User: The target is a protein phosphatase from the FCB group, possibly just one domain of it: MLRNFSWIIPDRLAGMALPTSAYQGAGAIDPTGLDEDLQELKQLGIKSVVSLTHDPLHADALRQYGFHALHLPIPDMTPPSYEQILRFVNYIDGRIEYGGIVVHCTAGIGRTGTMLAGYLVWQGTAPEQAIEEIRRCRSGSIETSEQEAVILHFSQNIQKRTK

The starting design is a 74-residue minibinder: MSVAERYFLDFQASMLEALREGRSVADVRERYRRFVRAVDEEHGDDPSLEDLEIMFEANLLLRAVEAELERRRQ

Computed backbone of the complex, before any changes:
């Protein structure tokens, strides 16, 4: 089951929590739950998955089902690095016109919200408005002051490099 | 030479050509996205920091070209 899924750019960019198929205990994989989760992503028009967890979400199965995947592991409750934000925004820019992209961490709130706000800043949104918009779409997003700070710093870096 | 560097001069020339010809904002965004996609596909999941910085410069060029095309529409 997909959890906490929502679009921040309709039909193009979404956030979610880790699906229930990834929580299977004892190392056993429920093939039915996995198939259902990946079929639901296809039905939503998702073609690309960005995993922010320590282990990538269903890496082999995503490939077999025809998804593209990017793994940018970020320790829980910490900000992404500058390099990780750049990799993320360039990945989105290269794929957003070819199908939907979903970003996930464990709860889909802190790390996911931070990266999504980073993309809005990359598109020209002021950092305070980007944080507000992500929180409006995804309640409780962006959990730490360090996560907020990297969004502000990324915006400042772009502004300094713009004419 | 990095992957992004190999594509950047052609991209830069393409953007300046689009500006000279008065192309639409949609057209220049498509040229940019093709550049980003080409670089992403060639480096796979392991871009260098140099690749990422060149792609940042490409995005800055896009913003400048978009702004100028919008100004000319006014």
């Amino acid at each position: 089951m997909l959890r906490n899924f929502s679009w921040i750019i309709p039909d193009r960019l979404a956030g979610m929590a880790l699906p229930t198929s990834a929580y299977q205990g004892a190392g056993a994989i429920d093939p039915t739950g996995l198939d259902e989760d990946l079929q639901e992503l296809k039905q939503l028009g998702i073609k690309s998955v960005v995993s922010l967890t320590h282990d990538p979400l269903h890496a082999d199965a995503l490939r077999q089902y025809g998804f593209h995947a990017l793994h940018l592991p970020i320790p829980d409750m910490t900000p992404p690095s500058y390099e990780q934000i750049l990799r993320f925004v360039n990945y989105i820019d290269g794929r957003i016109e070819y199908g939907g992209i979903v970003v996930h961490c464990t709860a889909g709130i802190g790390r996911t919200g931070t990266m999504l706000a980073g993309y809005l800043v990359w598109q020209g949104t002021a950092p305070e408005q980007a944080i507000e918009e992500i929180r409006r779409c995804r309640s409780g997003s962006i959990e730490t002051s360090e996560q907020e700070a990297v969004i502000l710093h990324f915006s400042q870096n772009i502004q300094k490099r713009t004419k | 030479m990095s992957v992004a560097e190999r594509y950047f001069l052609d991209f830069q020339a393409s953007m300046l050509e689009a500006l000279r010809e008065g192309r639409s904002v949609a057209d220049v965004r498509e040229r940019y996205r093709r550049f980003v996609r080409a670089v992403d596909e060639e480096h796979g999941d392991d871009p260098s920091l140099e690749d990422l910085e060149i792609m940042f410069e490409a995005n800055l060029l896009l913003r400048a070209v978009e702004a100028e095309l919008e100004r000319r529409r006014q």

How does it sit on the target?

Model: All the structures and outcomes here are computed predictions, with no experiment behind them. The binder lays its second and third helices against a helical face of the target. From helix 2, Y32, R33, V36, R37 and D40 meet the target's stretch from N90 to Y98. The following loop passes target R87. From helix 3, L52 rests on target E83, L86 and R87, while F56 sits among target L86, W122, I158 and R161. Binder E53 and E57 both form salt bridges with that R161.

User: Take the binder edits P47->Q and N59->M. P47 lies in the loop against target R87, and N59 rests on target W122. What happens?

Model: The pair is predicted to stabilize the complex, making this the best design so far. Q47 has no lasting target contact, M59 still leans on W122, and binder D45 gains a salt bridge with R87. Methionine may suit the tryptophan ring better, or losing proline may let the loop adjust.

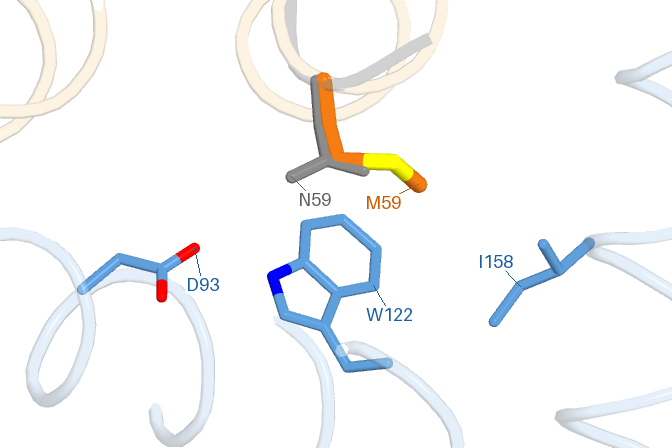
N59->M near target D93, W122 and I158, with the old side chain gray, the new one orange and target residues blue. Only one of the repeated predictions is pictured each time, with dashes for its possible hydrogen bonds; the text follows the consensus of the predictions, so the two can differ.

User: What about L49->I with E53->Y, in helix 3? L49 touches target E83, and E53 hydrogen-bonds to target Y82 while pairing with R161.

Model: The predicted effect is strongly negative. I49 only grazes E83, and Y53 lies against Y82 and R161 without the polar bonds. A bulky ring may fit poorly here, or isoleucine's early branch may spoil the packing at 49.

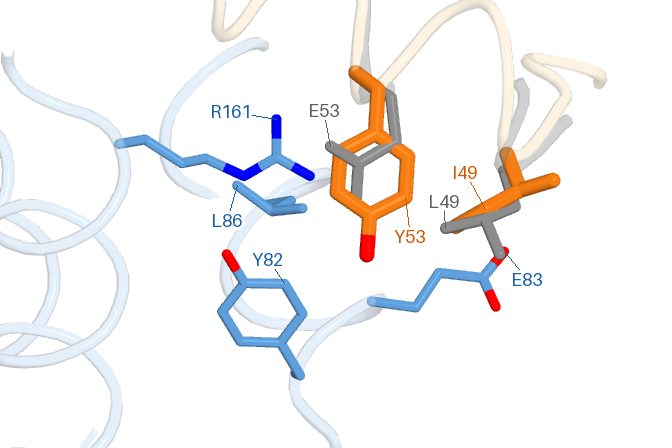
E53->Y and L49->I with target Y82, E83, L86 and R161.

User: And M55->Q with M59->R? These methionines lie against target N90 and W122, respectively.

Model: This variant is predicted to be helpful and becomes the best design so far. Q55 stays on N90. R59 keeps the W122 contact, forms a salt bridge with target D93, and hydrogen-bonds to target Q123 and the W122 backbone, a bond that binder R63 gives up. Binder R33 also moves onto target Y98. Arginine's long stem and charged tip seem well matched to a ring beside an acid, though Q55 may contribute.

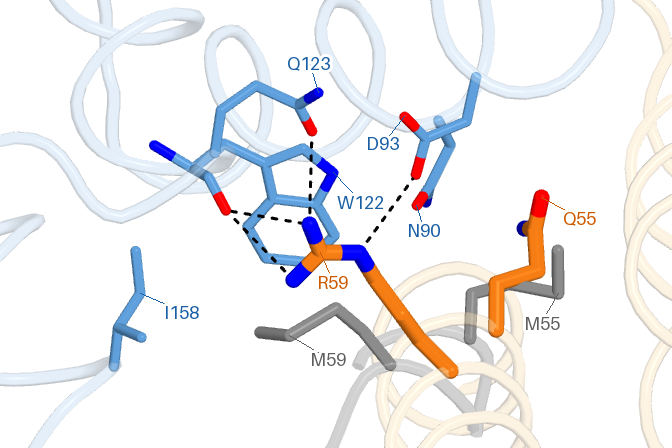
M59->R and M55->Q with target N90, D93, W122 and Q123.

User: Suppose we make D40->Y and E57->Y. D40 pairs with target R87 and R95 and touches Y91, while E57 pairs with target R161.

Model: Together they are predicted to destabilize the complex severely. Y40 lies against target H68, Y91 and R95, and Y57 hardly reaches R161. The salt bridges at both positions disappear, as do the contacts of binder E30 and R33 with target Y98. Ring packing probably cannot replace an acid between two arginines, but the edits are not separated.

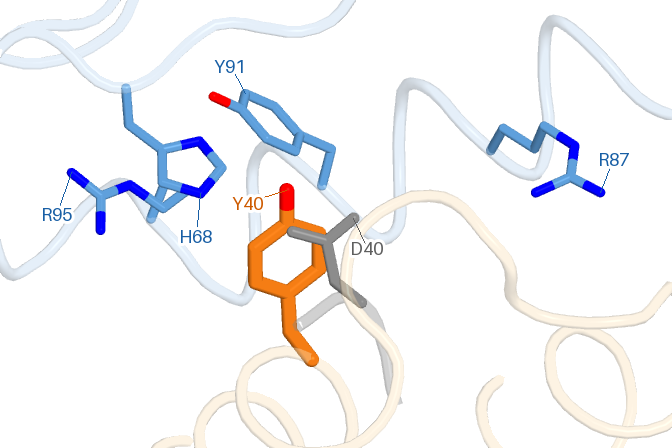
D40->Y with target H68, R87, Y91 and R95.

User: How do R37->A and Q47->K fare? R37 lies across target G94, R95 and Y98, and Q47 now rests on target R87.

Model: They are predicted to be very harmful. A37 scarcely meets G94, K47 makes a backbone hydrogen bond to R87, and binder E30 and R33 let go of Y98. Glycine leaves an open patch on the target helix that alanine may be too small to cover. Lysine also brings a positive charge near R87.

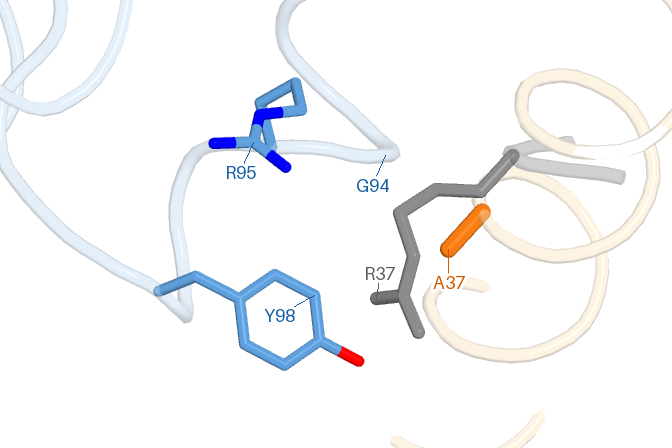
R37->A with target G94, R95 and Y98.

User: What does E30->S do alone? E30 hydrogen-bonds to target Y98.

Model: Its predicted effect is negative. S30 makes no stable contact, and binder R33 leaves Y98 for target E97 and the D93 backbone. Serine seems too short to reach the tyrosine, and glutamate may also help hold R33 over that ring.

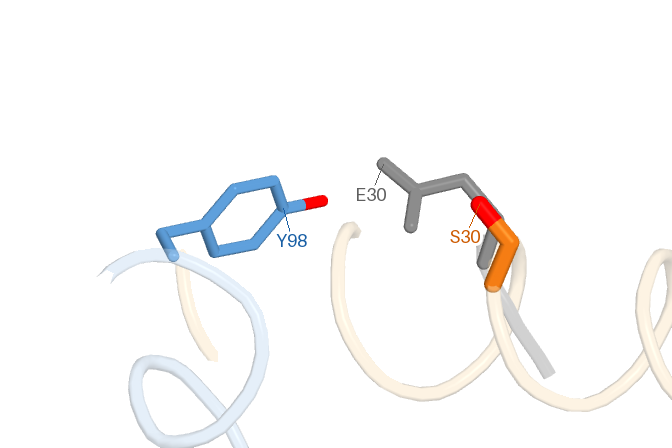
E30->S with target Y98.

User: Consider D40->Y with R59->Q. D40 bridges target R87 and R95, and R59 engages target D93, W122 and Q123.

Model: This variant is predicted to destabilize the complex greatly. The model cannot place the binder with confidence, so there are no new contacts to describe. Removing charge pairs from both helices at once is a plausible cause.

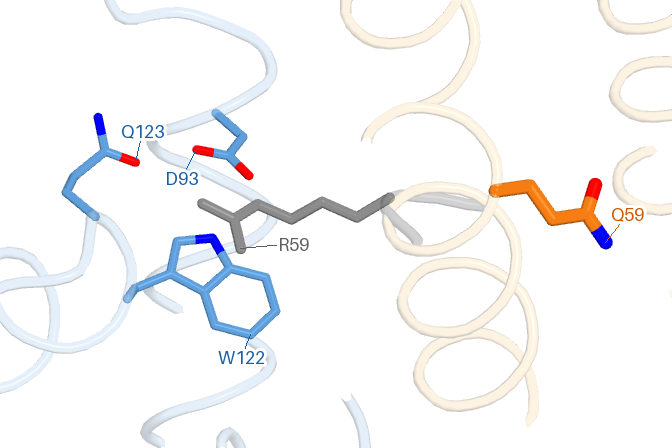
R59->Q laid onto the earlier design's pose, with target D93, W122 and Q123.

User: What of E53->S and F56->T? E53 bonds to target Y82 and R161, and F56 nestles among target L86, W122, I158 and R161.

Model: The prediction is a large negative effect. S53 only brushes R161, and T56 retains R161 while losing L86, W122 and I158. A small polar residue probably leaves this hydrophobic pocket unfilled, although losing the glutamate may add to the damage.

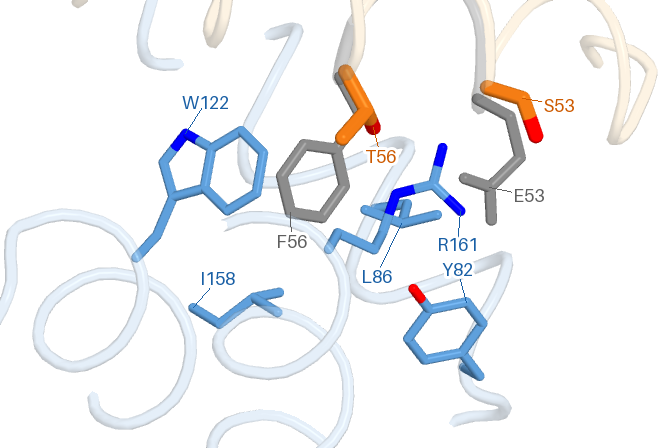
F56->T and E53->S with target Y82, L86, W122, I158 and R161.

User: And R29->K? R29 is in helix 2, with no regular target contact.

Model: It is predicted to be harmless but no improvement, so R29 stays. K29 also stays clear of the target, as suits an exchange of like charges outside the interface.

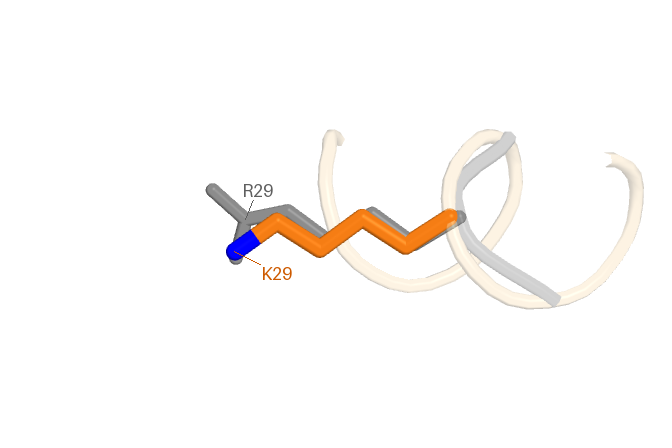
R29->K, with no target residue close enough to draw.

User: Take Y32->L, V36->L and Q47->L together. Y32 lies on target D93 and hydrogen-bonds to it, V36 covers target N90 and G94, and Q47 touches target R87.

Model: The combination is predicted to be highly harmful. The binder shifts, neither L32 nor L36 keeps a steady contact, and binder E30 and R33 lose their hydrogen bonds to target Y98. L47 bonds to R87 through its backbone. Leucine lacks tyrosine's hydroxyl for D93, which may help loosen helix 2, but no single edit can be blamed.

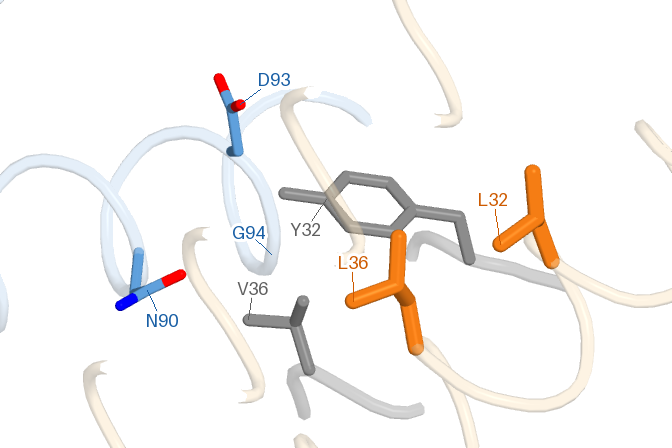
V36->L and Y32->L with target N90, D93 and G94.

User: What about Y7->L? Y7 is in helix 1 and has no persistent contact with the target.

Model: This edit is predicted to stabilize the complex, giving a new best design so far. L7 makes no steady target contact either, and binder D45 loses its salt bridge with target R87. The contacts don't explain the gain; leucine might suit the binder's own fold better.

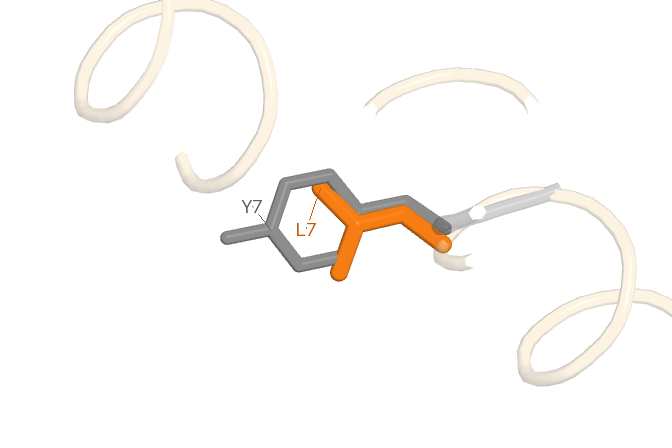
Y7->L, with no target residue within drawing range.

User: How about V36->L with E42->A? V36 sits on target N90 and G94, while E42 makes no regular contact.

Model: The predicted effect is neutral, and neither edit is kept. L36 covers target D93 and G94, A42 stays off the target, and binder R59 loses its bond to target Q123. Leucine evidently can fit at 36, which points toward the edits at 32 or 47 for the earlier shift.

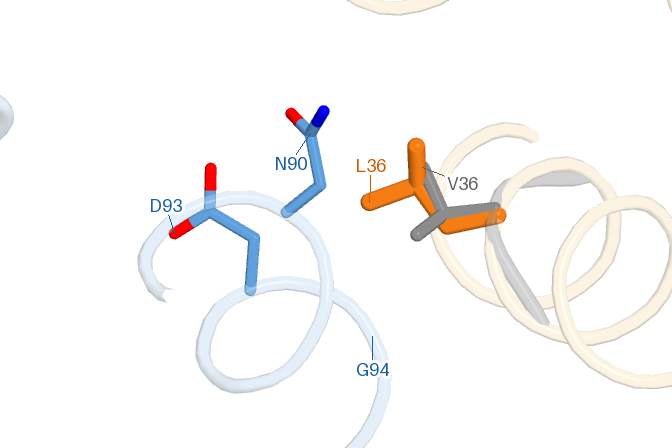
V36->L with target N90, D93 and G94.

User: And F56->R by itself? F56 currently touches target W122, I158 and R161.

Model: That is predicted to be harmful. R56 still lies against W122 and I158 and hydrogen-bonds to the backbone of target I158 and K160, but binder E57 loses its salt bridge with R161. A positive charge probably sits badly in a greasy pocket bordered by another arginine.

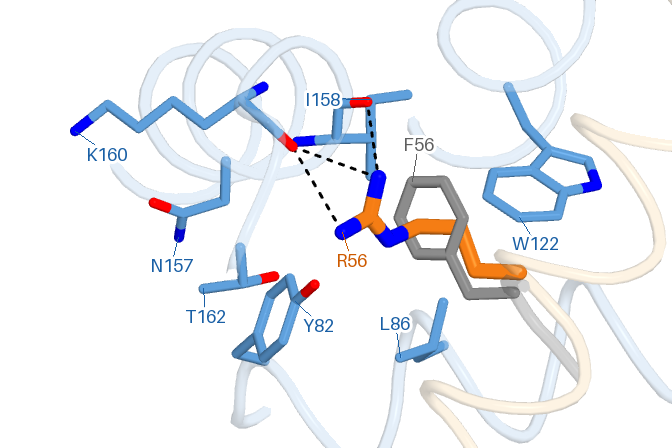
F56->R with target L86, W122, I158 and K160.

User: What if F56->R comes with E41->D and S48->T? F56 has those same contacts, and neither E41 nor S48 steadily touches the target.

Model: This too is predicted to destabilize the complex. D41 just skims target R95, and T48 stays clear. R56 rests on target W122 and I158 and bonds to the I158 backbone, and binder E57 again loses target R161. The added edits appear not to offset the arginine.

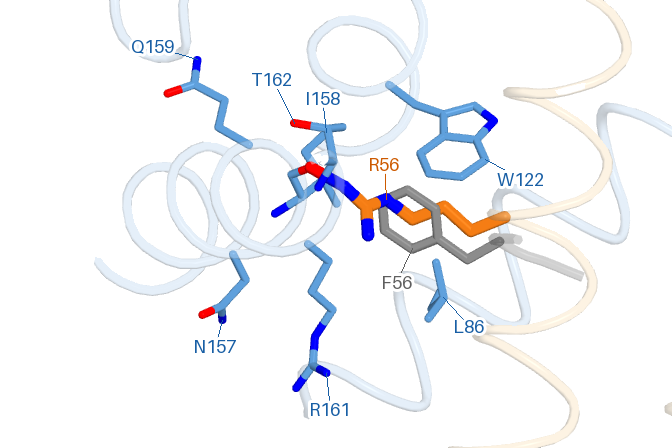
F56->R with target L86, W122, I158 and R161.

User: Consider V36->L, R37->I and H43->L. V36 touches target N90 and G94. R37 spans target G94, R95 and Y98, hydrogen-bonding to the tyrosine. H43 has no lasting contact.

Model: The predicted effect is positive, and all three enter the best design so far. L36 covers D93 and G94, I37 covers G94 and Y98, and L43 stays off the target. Isoleucine may supply nonpolar cover for the glycine without putting a like charge near R95. V36->L brought no gain in its earlier pairing, which suggests 37 or 43 matters, though neither is isolated.

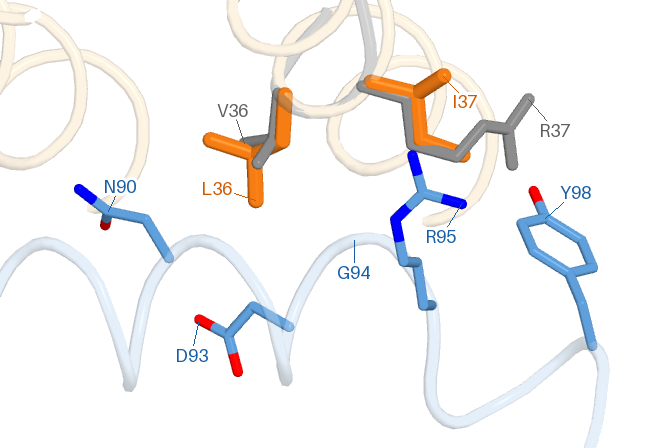
R37->I and V36->L with target N90, D93, G94, R95 and Y98.

User: What about E30->A, R33->H and L49->E? E30 bonds to target Y98 and lies against it, R33 stretches over target G94, E97 and Y98, and L49 rests on target Y82 and E83.

Model: They are predicted to do substantial harm. A30 loses contact, H33 makes only a hydrogen bond to the target's D93 backbone, and E49 brings its negative charge close to E83. Binder E53 and F56 also lose target Y82 and I158, respectively. The weakened hold on Y98 echoes E30->S, and charge repulsion probably compounds it.

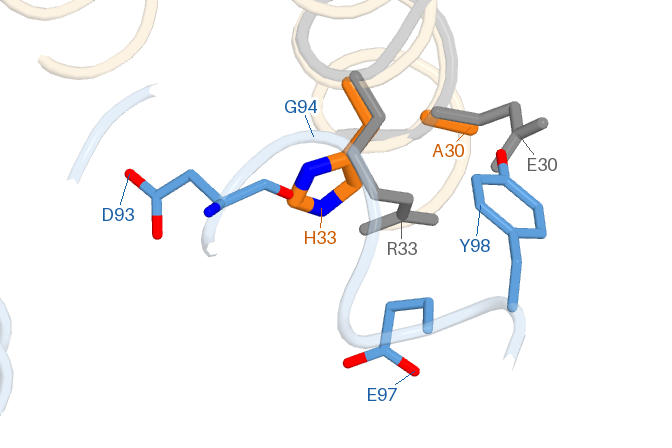
R33->H and E30->A with target D93, G94, E97 and Y98.

User: And E57->R? E57 forms a salt bridge with target R161.

Model: The reversal is predicted to be harmless, though with no gain it is not kept. R57 makes no stable target contact. That bridge seems dispensable, perhaps because binder E53 also pairs with R161. This strengthens the suspicion that D40->Y caused the loss in the double-tyrosine variant.

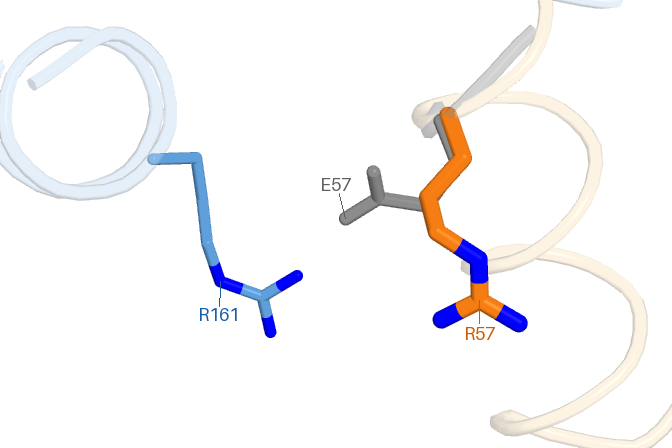
E57->R with target R161.

User: How do I37->V and L60->I fare? I37 touches target G94 and Y98, and L60 touches target T162.

Model: The predicted stability hardly changes, so the best design so far stands. V37 keeps G94 but loses Y98, and I60 lies against target R161 instead of T162. Valine apparently still covers the glycine well enough.

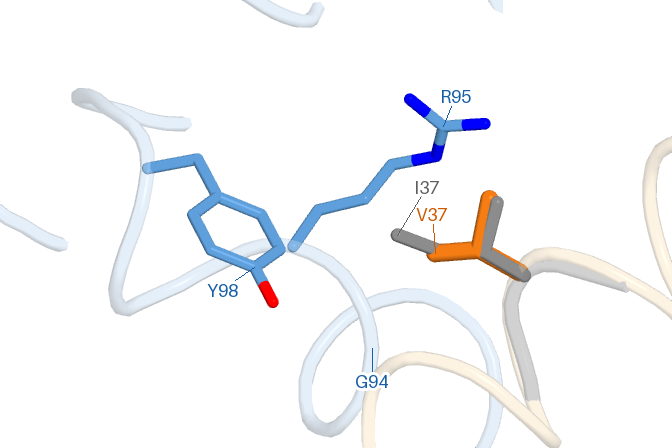
I37->V with target G94, R95 and Y98.

User: Take E53->G, F56->W and E57->D. E53 bonds to target Y82 and R161, F56 contacts target L86, W122, I158 and R161, and E57 pairs with R161.

Model: The set is predicted to be neither helpful nor harmful, and it is not carried forward. G53 makes a backbone hydrogen bond to R161, W56 meets the same residues as phenylalanine, and D57 keeps the salt bridge. The pocket appears to accept another aromatic ring. In this setting the E53 side chain is expendable, hinting that F56->T drove the earlier loss alongside E53->S.

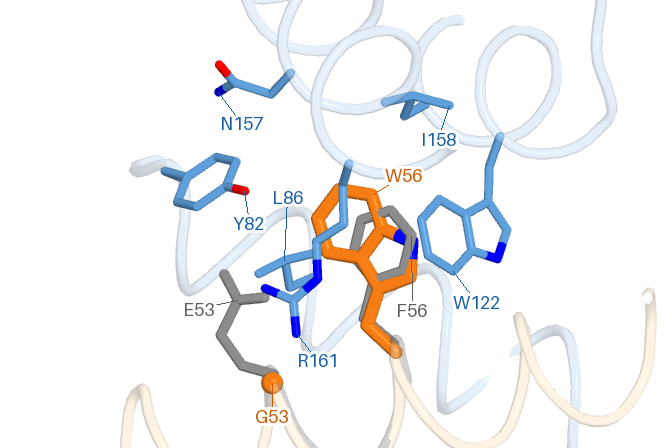
F56->W and E53->G with target Y82, L86, W122, I158 and R161.

User: Which design is best overall?

Model: It carries Y7->L, V36->L, R37->I, H43->L, P47->Q, M55->Q and N59->R, the last by way of methionine. Its modelled interface is confident, and it is predicted to form a far more stable complex than the starting design.

Its sequence is: MSVAERLFLDFQASMLEALREGRSVADVRERYRRFLIAVDEELGDDQSLEDLEIQFEARLLLRAVEAELERRRQ

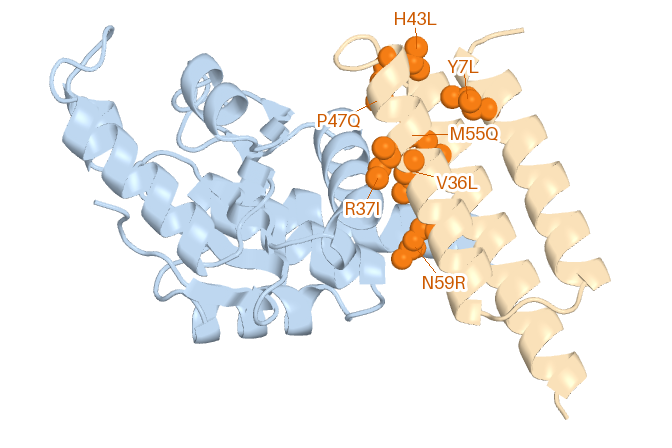
The whole final complex, with the target pale blue, the binder pale orange and side chains that differ from the start as orange spheres.

User: So what does this target want from a binder?

Model: On helix 3, the predictions favor an aromatic residue at 56 in the pocket of target L86, W122, I158 and R161, and arginine at 59 reaching target D93 and W122. Leucines at 49 and 52 cover the area around target E83. On helix 2, they favor an acid at 40 between target R87 and R95, branched nonpolar residues at 36 and 37 over target G94, and E30 with R33 against target Y98. Y32, bonded to target D93, also looks worth keeping. Several of these preferences rest on combined edits.

Positions 29, 57 and 60 appear more forgiving, and leucine at 7 is favored despite lying outside the interface. The predictions argue against arginine at 56 and serine at 30. Less directly, they discourage threonine at 56, tyrosine at 40, alanine at 37, and an acid at 49 beside target E83.